The surface this antibody covers on Sbal_1871, a UPF0260 protein from Shewanella baltica, is mostly loop, with some helix and a little strand. It offers a binder a mixture of exposed backbone, acidic and basic side chains, and a short hydrophobic stretch.

The target sequence: MAFWQSKTLAQMSATEWESLCDGCGKCCLNKLIDDETEDLYYTNAACLLLDHQTAGCQHYSDRFTHVPQCTVITIDNIHELTWLPDSCAYRRLAAGRELPSWHPLLTGSKEAMHLAGMSIQGKVVDERRVKDIEDHIVLWPLKDVD

The starting antibody Fv: VH: QVQLQESGPGLVKPSETLSLTCTVSGFDPDDYRIHWVRQAPGKGLEWLGVIYGGNLTNYNTPFTSRLTISVDTSKNQFSLKLSSVTAADTAVYYCARERRLIFDHWGQGTLVTVSS VL: EIVLTQSPDFQSVTPKEKVTITCRASQSVERYLHWYQQKPDQSPKLLIKHASQLLSGIPSRFSGSGSGTDFTLTINSLEAEDAATYYCQQFLQYPLTFGQGTKLEIK

Backbone model:
Amino acid sequence: MAFWQSKTLAQMSATEWESLCDGCGKCCLNKLIDDETEDLYYTNAACLLLDHQTAGCQHYSDRFTHVPQCTVITIDNIHELTWLPDSCAYRRLAAGRELPSWHPLLTGSKEAMHLAGMSIQGKVVDERRVKDIEDHIVLWPLKDVD
Amino acid sequence: QVQLQESGPGLVKPSETLSLTCTVSGFDPDDYRIHWVRQAPGKGLEWLGVIYGGNLTNYNTPFTSRLTISVDTSKNQFSLKLSSVTAADTAVYYCARERRLIFDHWGQGTLVTVSS
Amino acid sequence: EIVLTQSPDFQSVTPKEKVTITCRASQSVERYLHWYQQKPDQSPKLLIKHASQLLSGIPSRFSGSGSGTDFTLTINSLEAEDAATYYCQQFLQYPLTFGQGTKLEIK
């Protein structure tokens, strides 16, 4: 029985917890909230540390030296991070749902996720190149049917 | 001033490849997504697909095997190729710019007729 | 795929009358529903974005309402120049889809 099926989130080791991340890259995207409606909009303007091809953080272990405001997903804050995609493994498991069928823990690599269009791979620009962030609001598959 | 203009041959023979160009001006093509939409005579609008940066695309399901959308940013040109055409592919073809999840600018459209 | 169904398909209308066009989505599109006007031999023109936001330069006789699955485009006092085909379009998820269209003609 896989650890995410047999353990509560609180029972997971640090290594197990980190392995839940599908590496989609969406949490590293700049986001906008409309002041009046509180609607959340994702952009394609990616954190300067994000590798656009792998969807991975180039400096994960020391990312806070470069980006002090980077978010850490923890068991204590997961319910408050309502901006995370519904497809995010942390959100799914916290809600008692199973991993999506394309998840790297089930398939062995990120390839199925990229092919399903569920990652940022190749679809982003470096945030430092952005002239007007509102021009970079784009559609992402944030909800999944799996 | 934002402008999009479609161009290409008006007549294509069945089984051949339809090839169109969308030339853009007034904005940086690297900052925006370009969509292709078509409309058969007397019919409604049909979304064909979109191109993101780096030549990543999303195609409407019926077209995944026949459609190629690409970009040449040095020429401010987007391209559409549709292979193995039939009379059902006769339509006006539009390119449109996406901004803030709307199509804020459209080209004038170009009619492509598929006939032997 | 999200199917958008417009009603009516066609309507012949007297000037100055109120016209109502509906769009029903097969699943919620939240407020990511847009309305376009298309006159013969022209490209579509965006009238209303995000269900209810009228674009600059569009006459105030046009309005939109709704959210989720049920949306309405209203023309409060029809003008002759409003004879056109109207489309709703969702921008919540790929594939992007349009309603089948509503053609308005002037009597």

All structures and binding effects described here come from computation, and none has been measured. Binder residues carry H: for the heavy chain or L: for the light chain, while target residues have no prefix. Numbering runs sequentially along each chain rather than following an antibody scheme. Each design is built from, and compared with, the best one so far, called the parent.

At the start, the heavy chain's first binding loop, CDR-H1, reaches Arg129 and the stretch from Asp135 to Val138. CDR-H2 lies against Gly122 and Lys123. CDR-H3 pairs arginines with Glu134 and Asp135 and sets H:Leu101 against Tyr41, Ile137, Val138 and Leu139. The light chain meets Tyr41, Leu139 and Lys143.

The first design combines H:G53A and H:L56N in CDR-H2, and it scores about level with the parent. The alanine only grazes the target. The asparagine keeps the leucine's contact with Gly122 and Lys123 and adds hydrogen bonds to the backbone of Gln121 and Gly122. Elsewhere, H:Asp31 gains a hydrogen bond to His136 while L:Glu30 loses its salt bridge to Lys143, so the changes may cancel. The parent stays.

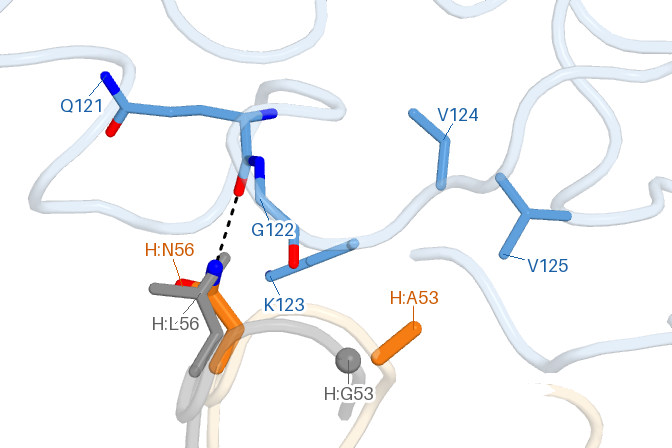
H:G53A and H:L56N beside Gln121 through Val125, with old side chains in gray, new ones in orange and target residues in blue. In every panel, a dashed line is a polar contact in that particular model; the description keeps to bonds found in a majority of the models.

With H:D31A and H:R33Q in CDR-H1, the modelled interface improves. H:Ala31 gives up the aspartate's salt bridge to Arg129, and its backbone hydrogen bonds to Asn44 and His136. H:Gln33 trades the arginine's contacts with Ile137 and Val138 for a hydrogen bond to Trp140. The binder also shifts: H:Asp30 takes over Arg129, H:Tyr52 reaches Trp140, and the light chain loses packing on Tyr41 and Leu139. Smaller side chains may let the loop settle differently, though neither mutation is tested alone. Both carry forward.

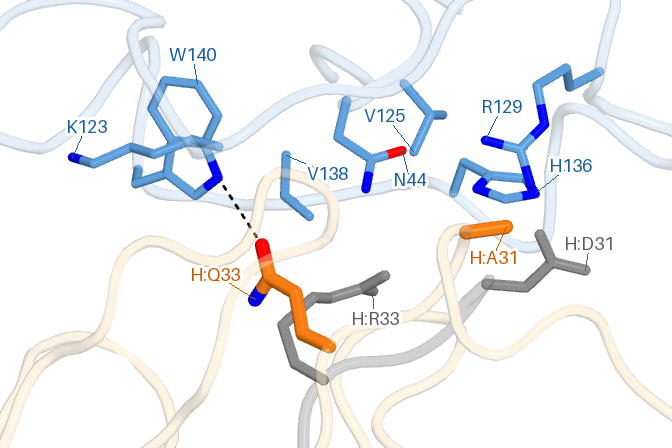
H:D31A and H:R33Q with target residues including Asn44, Arg129, His136 and Trp140.

Pairing H:L56N with H:R100A gives a better predicted binder. H:Asn56 lets go of Lys123, stays on Gly122 and hydrogen bonds to the Gln121 backbone, which a leucine side chain cannot do. In CDR-H3, H:Ala100 loses the arginine's salt bridges to Glu134 and Asp135 but bonds backbone to backbone with Asp135. Close backbone pairing may be worth more here than charge pairs, which compete with water. The two mutations enter the parent together.

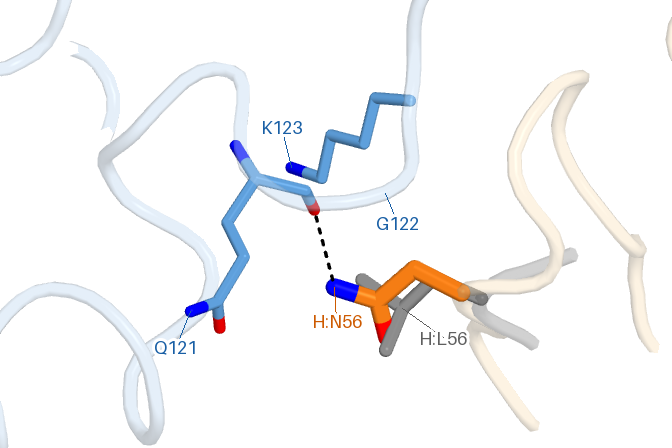
H:L56N next to Gln121, Gly122 and Lys123.

H:G54T with L:Y32E scores far below the parent. H:Thr54 makes a backbone hydrogen bond to Gly122, which the glycine only brushed. In CDR-L1, however, the glutamate loses the tyrosine's packing on Leu139, and the heavy chain loses its hold on Trp140 and the hydrogen bond from H:Tyr32 to Asp135. A branched residue might strain CDR-H2, or an acid might suit the hydrophobic patch poorly. Neither is kept.

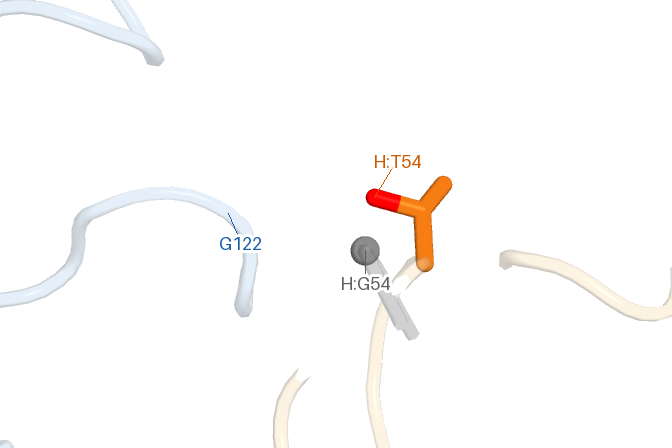
H:G54T near Gly122, with the old binder laid onto the new pose.

The single CDR-H2 mutation H:Y52D brings a large predicted loss. The tyrosine rests against Lys123 and Trp140, whereas the aspartate design cannot be placed reliably on the target. An acid beside a lysine looks attractive on paper, but a short, charged group probably cannot replace the ring's broad surface.

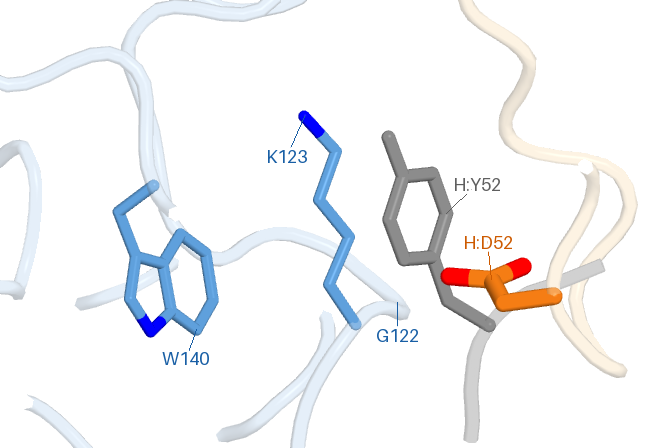
H:Y52D with Gly122, Lys123 and Trp140.

At the same position, H:Y52R is predicted to bind more weakly than the parent. Arginine is long enough to lie against Lys123, but it brings positive charge next to positive charge, a likely penalty. It also lacks the tyrosine's contact with Trp140, and hydrogen bonds from nearby binder residues to Asn44, Gly122 and Trp140 disappear.

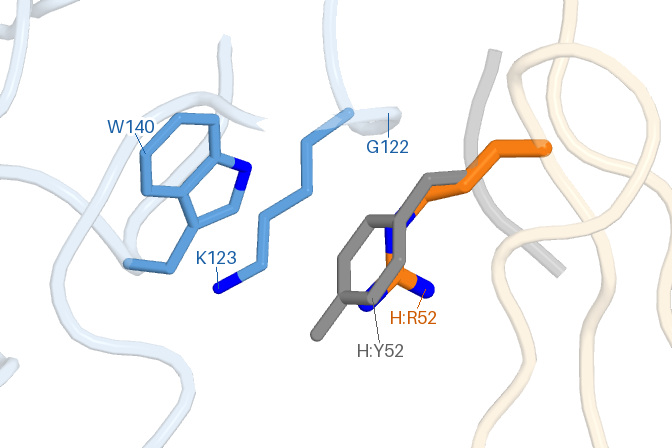
H:Y52R alongside Gly122, Lys123 and Trp140.

Under H:Y52L and H:G54R, the modelled interface deteriorates. Leucine preserves the packing on Lys123 and Trp140, and the arginine, like the glycine before it, hardly meets the target. The losses appear in CDR-H1, where H:Asp30 leaves Arg129 and H:Tyr32 leaves Asp135. Either mutation could be disturbing the neighboring loop, and the parent is unchanged.

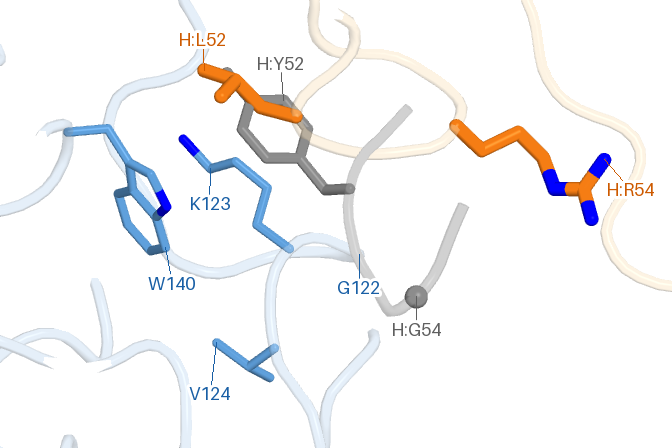
H:Y52L and H:G54R with Gly122, Lys123, Val124 and Trp140.

In the light chain, L:E30W and L:L92M make a much poorer predicted binder. Tryptophan replaces the glutamate's salt bridge to Lys143 with packing on Thr37 and Asp39 and a hydrogen bond to Asp39. The methionine in CDR-L3 remains as peripheral as the leucine. CDR-H1 again loses contacts with Arg129 and Asp135, so the bulky ring's new foothold may come at the heavy chain's expense. Both mutations are dropped.

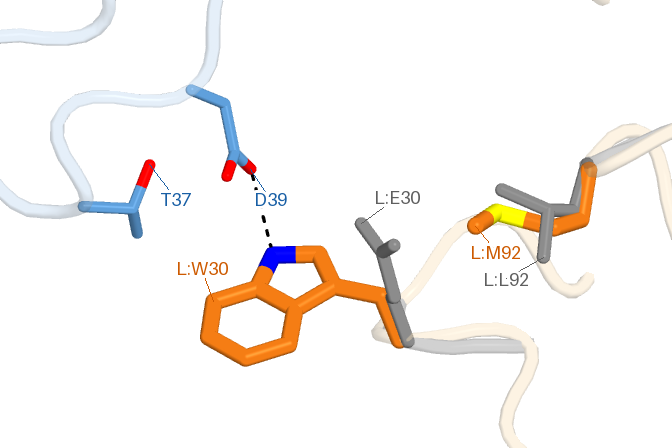
L:E30W and L:L92M with Thr37 and Asp39, the old binder overlaid on the new pose.

The design carrying H:Q33N and H:Y52Q scores slightly below the parent. Asparagine, one carbon shorter than glutamine, loses the hydrogen bond to Trp140. H:Gln52 also loses Trp140 but still lies along Lys123. New packing by H:Asn55 on Gly122 and H:Asn56 on Lys123 may soften the loss, but the parent stands.

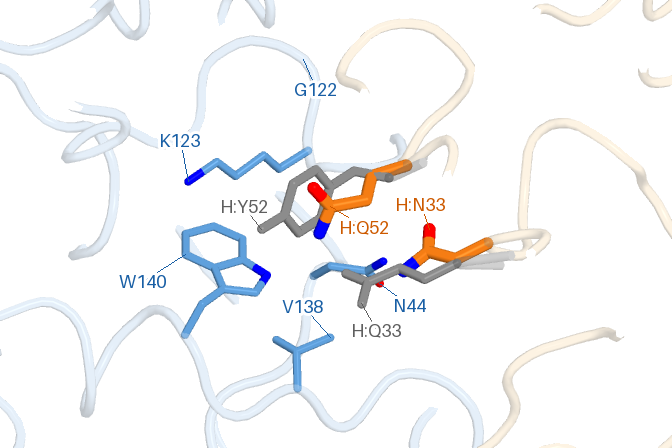
H:Q33N and H:Y52Q among Asn44, Gly122, Lys123, Val138 and Trp140.

H:Y52G is predicted to bind far more weakly. Glycine removes the whole side chain that met Lys123 and Trp140, and no dependable pose emerges. Taken together, the variants here suggest that this position prefers a sizeable, uncharged side chain. The tyrosine stays.

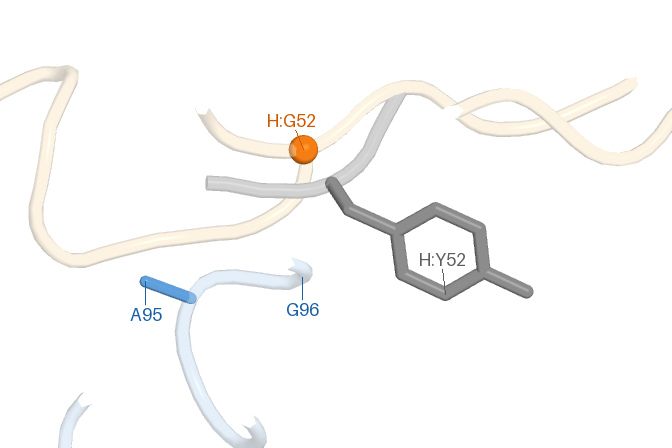
H:Y52G with the target's Ala95 and Gly96, the old binder superimposed on the new pose.

One residue along, H:G53K produces a large predicted loss. The glycine sits lightly by Lys123 and Val124, while the lysine reaches out to hydrogen bond with the target's His52. Both H:Gln33 and H:Tyr52 come off Trp140, and H:Ala31 loses Asn44. The long, charged side chain seems to fit only by rearranging its neighbors, and it is not kept.

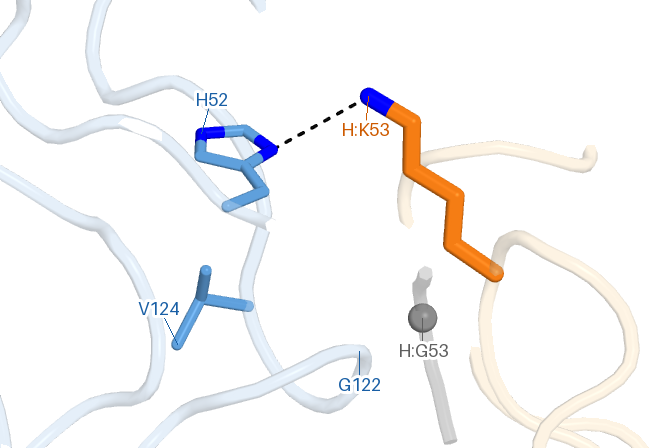
H:G53K with the target's His52, Gly122 and Val124.

H:G53A together with L:A51V is predicted to bind more tightly. H:Ala53 nestles against Val124 and forms backbone hydrogen bonds with Lys123 and Val124, while H:Ala31 gains contact with Val125. In CDR-L2, position 51 has no steady target contact before or after. A methyl group may be a good fit against this target loop, but the pairing leaves the credit uncertain, and H:G53A was also part of the neutral first design. Both mutations join the parent.

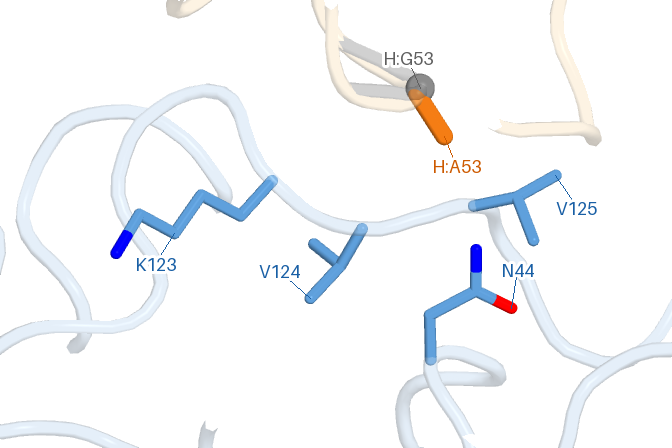
H:G53A with Asn44, Lys123, Val124 and Val125.

L:L92N leaves predicted binding essentially unchanged. Where leucine skimmed Leu139, asparagine hydrogen bonds to Lys143, and the adjacent L:Phe91 gains packing on Leu139. A bond to a flexible lysine may do little more than replace one to water. The parent keeps its leucine.

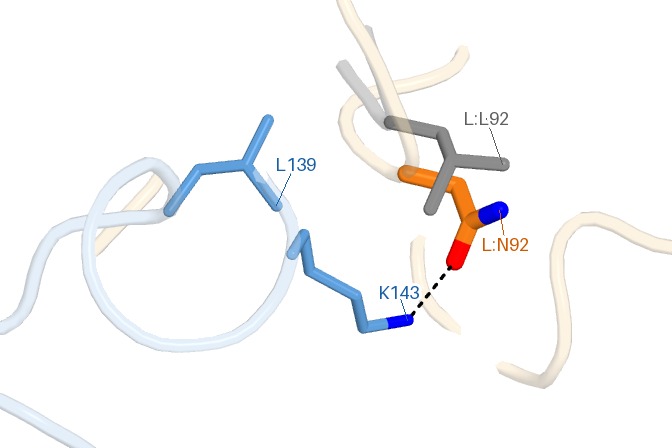
L:L92N beside Leu139 and Lys143.

Combining H:Y32N with H:G54Y gives a design that scores far below the parent. H:Tyr32 had hydrogen bonded to Asp135 and leaned on Asp135 and His136, and H:Gly54 had sat at the edge of the loop around Lys123. The new pose is too uncertain for its contacts to explain the result. Removing one ring and crowding in another are both plausible causes, and neither mutation is retained.

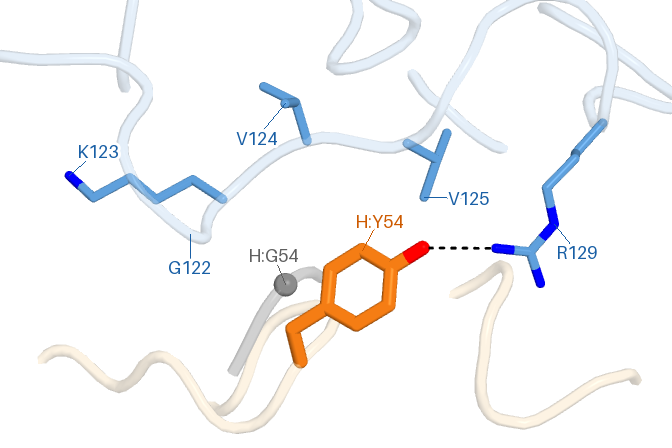
H:G54Y with Gly122 through Val125 and Arg129.

L:Y32R yields a slight predicted gain. The tyrosine's packing on Leu139 gives way to glancing contact with Tyr41 and Leu139, so the contacts do not explain the improvement. This design becomes the parent.

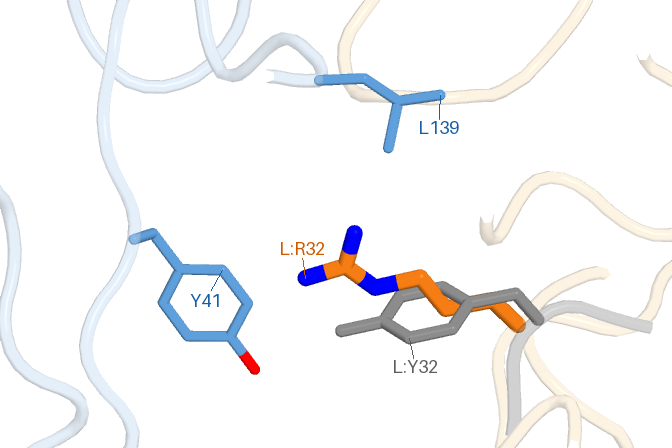
L:Y32R near Tyr41 and Leu139.

With H:Y32F and L:Y94F, the design scores about the same as the parent. Each mutation removes a hydroxyl and leaves the ring. H:Phe32 loses the hydrogen bond to Asp135 but still covers Asp135 and His136, and L:Phe94 in CDR-L3 stays on Leu139. The rings appear to matter more than their hydroxyls, and the parent remains in place.

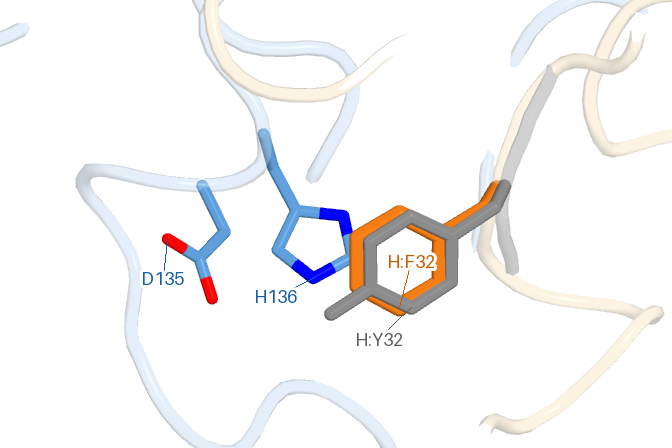
H:Y32F against Asp135 and His136.

The best design overall is the one that added L:Y32R, and it is a far better predicted binder than the start. It carries H:D31A, H:R33Q, H:G53A, H:L56N, H:R100A, L:Y32R and L:A51V, and its interface is modelled with confidence.

Its sequence: VH: QVQLQESGPGLVKPSETLSLTCTVSGFDPDAYQIHWVRQAPGKGLEWLGVIYAGNNTNYNTPFTSRLTISVDTSKNQFSLKLSSVTAADTAVYYCARERALIFDHWGQGTLVTVSS VL: EIVLTQSPDFQSVTPKEKVTITCRASQSVERRLHWYQQKPDQSPKLLIKHVSQLLSGIPSRFSGSGSGTDFTLTINSLEAEDAATYYCQQFLQYPLTFGQGTKLEIK

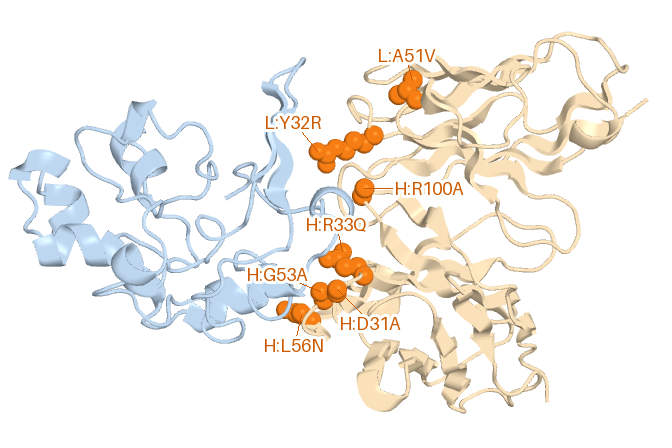
The whole final complex, with the target in pale blue, the binder in pale orange and side chains that differ from the start as orange spheres.

Against this target, the predictions favor a binder that brings its backbone close. Alanines at H:31, H:53 and H:100 hydrogen bond through their backbones to His136, to Lys123 and Val124, and to Asp135, respectively. H:Asn55 and H:Asn56 pair with the backbone around Gly122, and H:Gln33 rests on Val138. The mutated residues in this set arrived in pairs, so their individual worth is uncertain.

Around them, the favored interface has tyrosine at H:52 against Lys123 and an aromatic ring at H:32 over Asp135 and His136. H:Leu101 covers the hydrophobic run from Ile137 to Leu139, with the rings at L:91 and L:94 joining it on Leu139. Complementary charges complete the site: H:Asp28 and H:Asp30 for Arg129, H:Arg99 for Asp135, and L:Glu30 for Lys143.

The predictions disfavor a charge or a glycine at H:52 and a lysine at H:53. Every design that replaces H:Gly54 also fares worse, as do those with tryptophan at L:30 or glutamate at L:32, though each has a second mutation. A new hydrogen bond is not enough to expect tighter binding, especially when established heavy-chain contacts are lost along the way.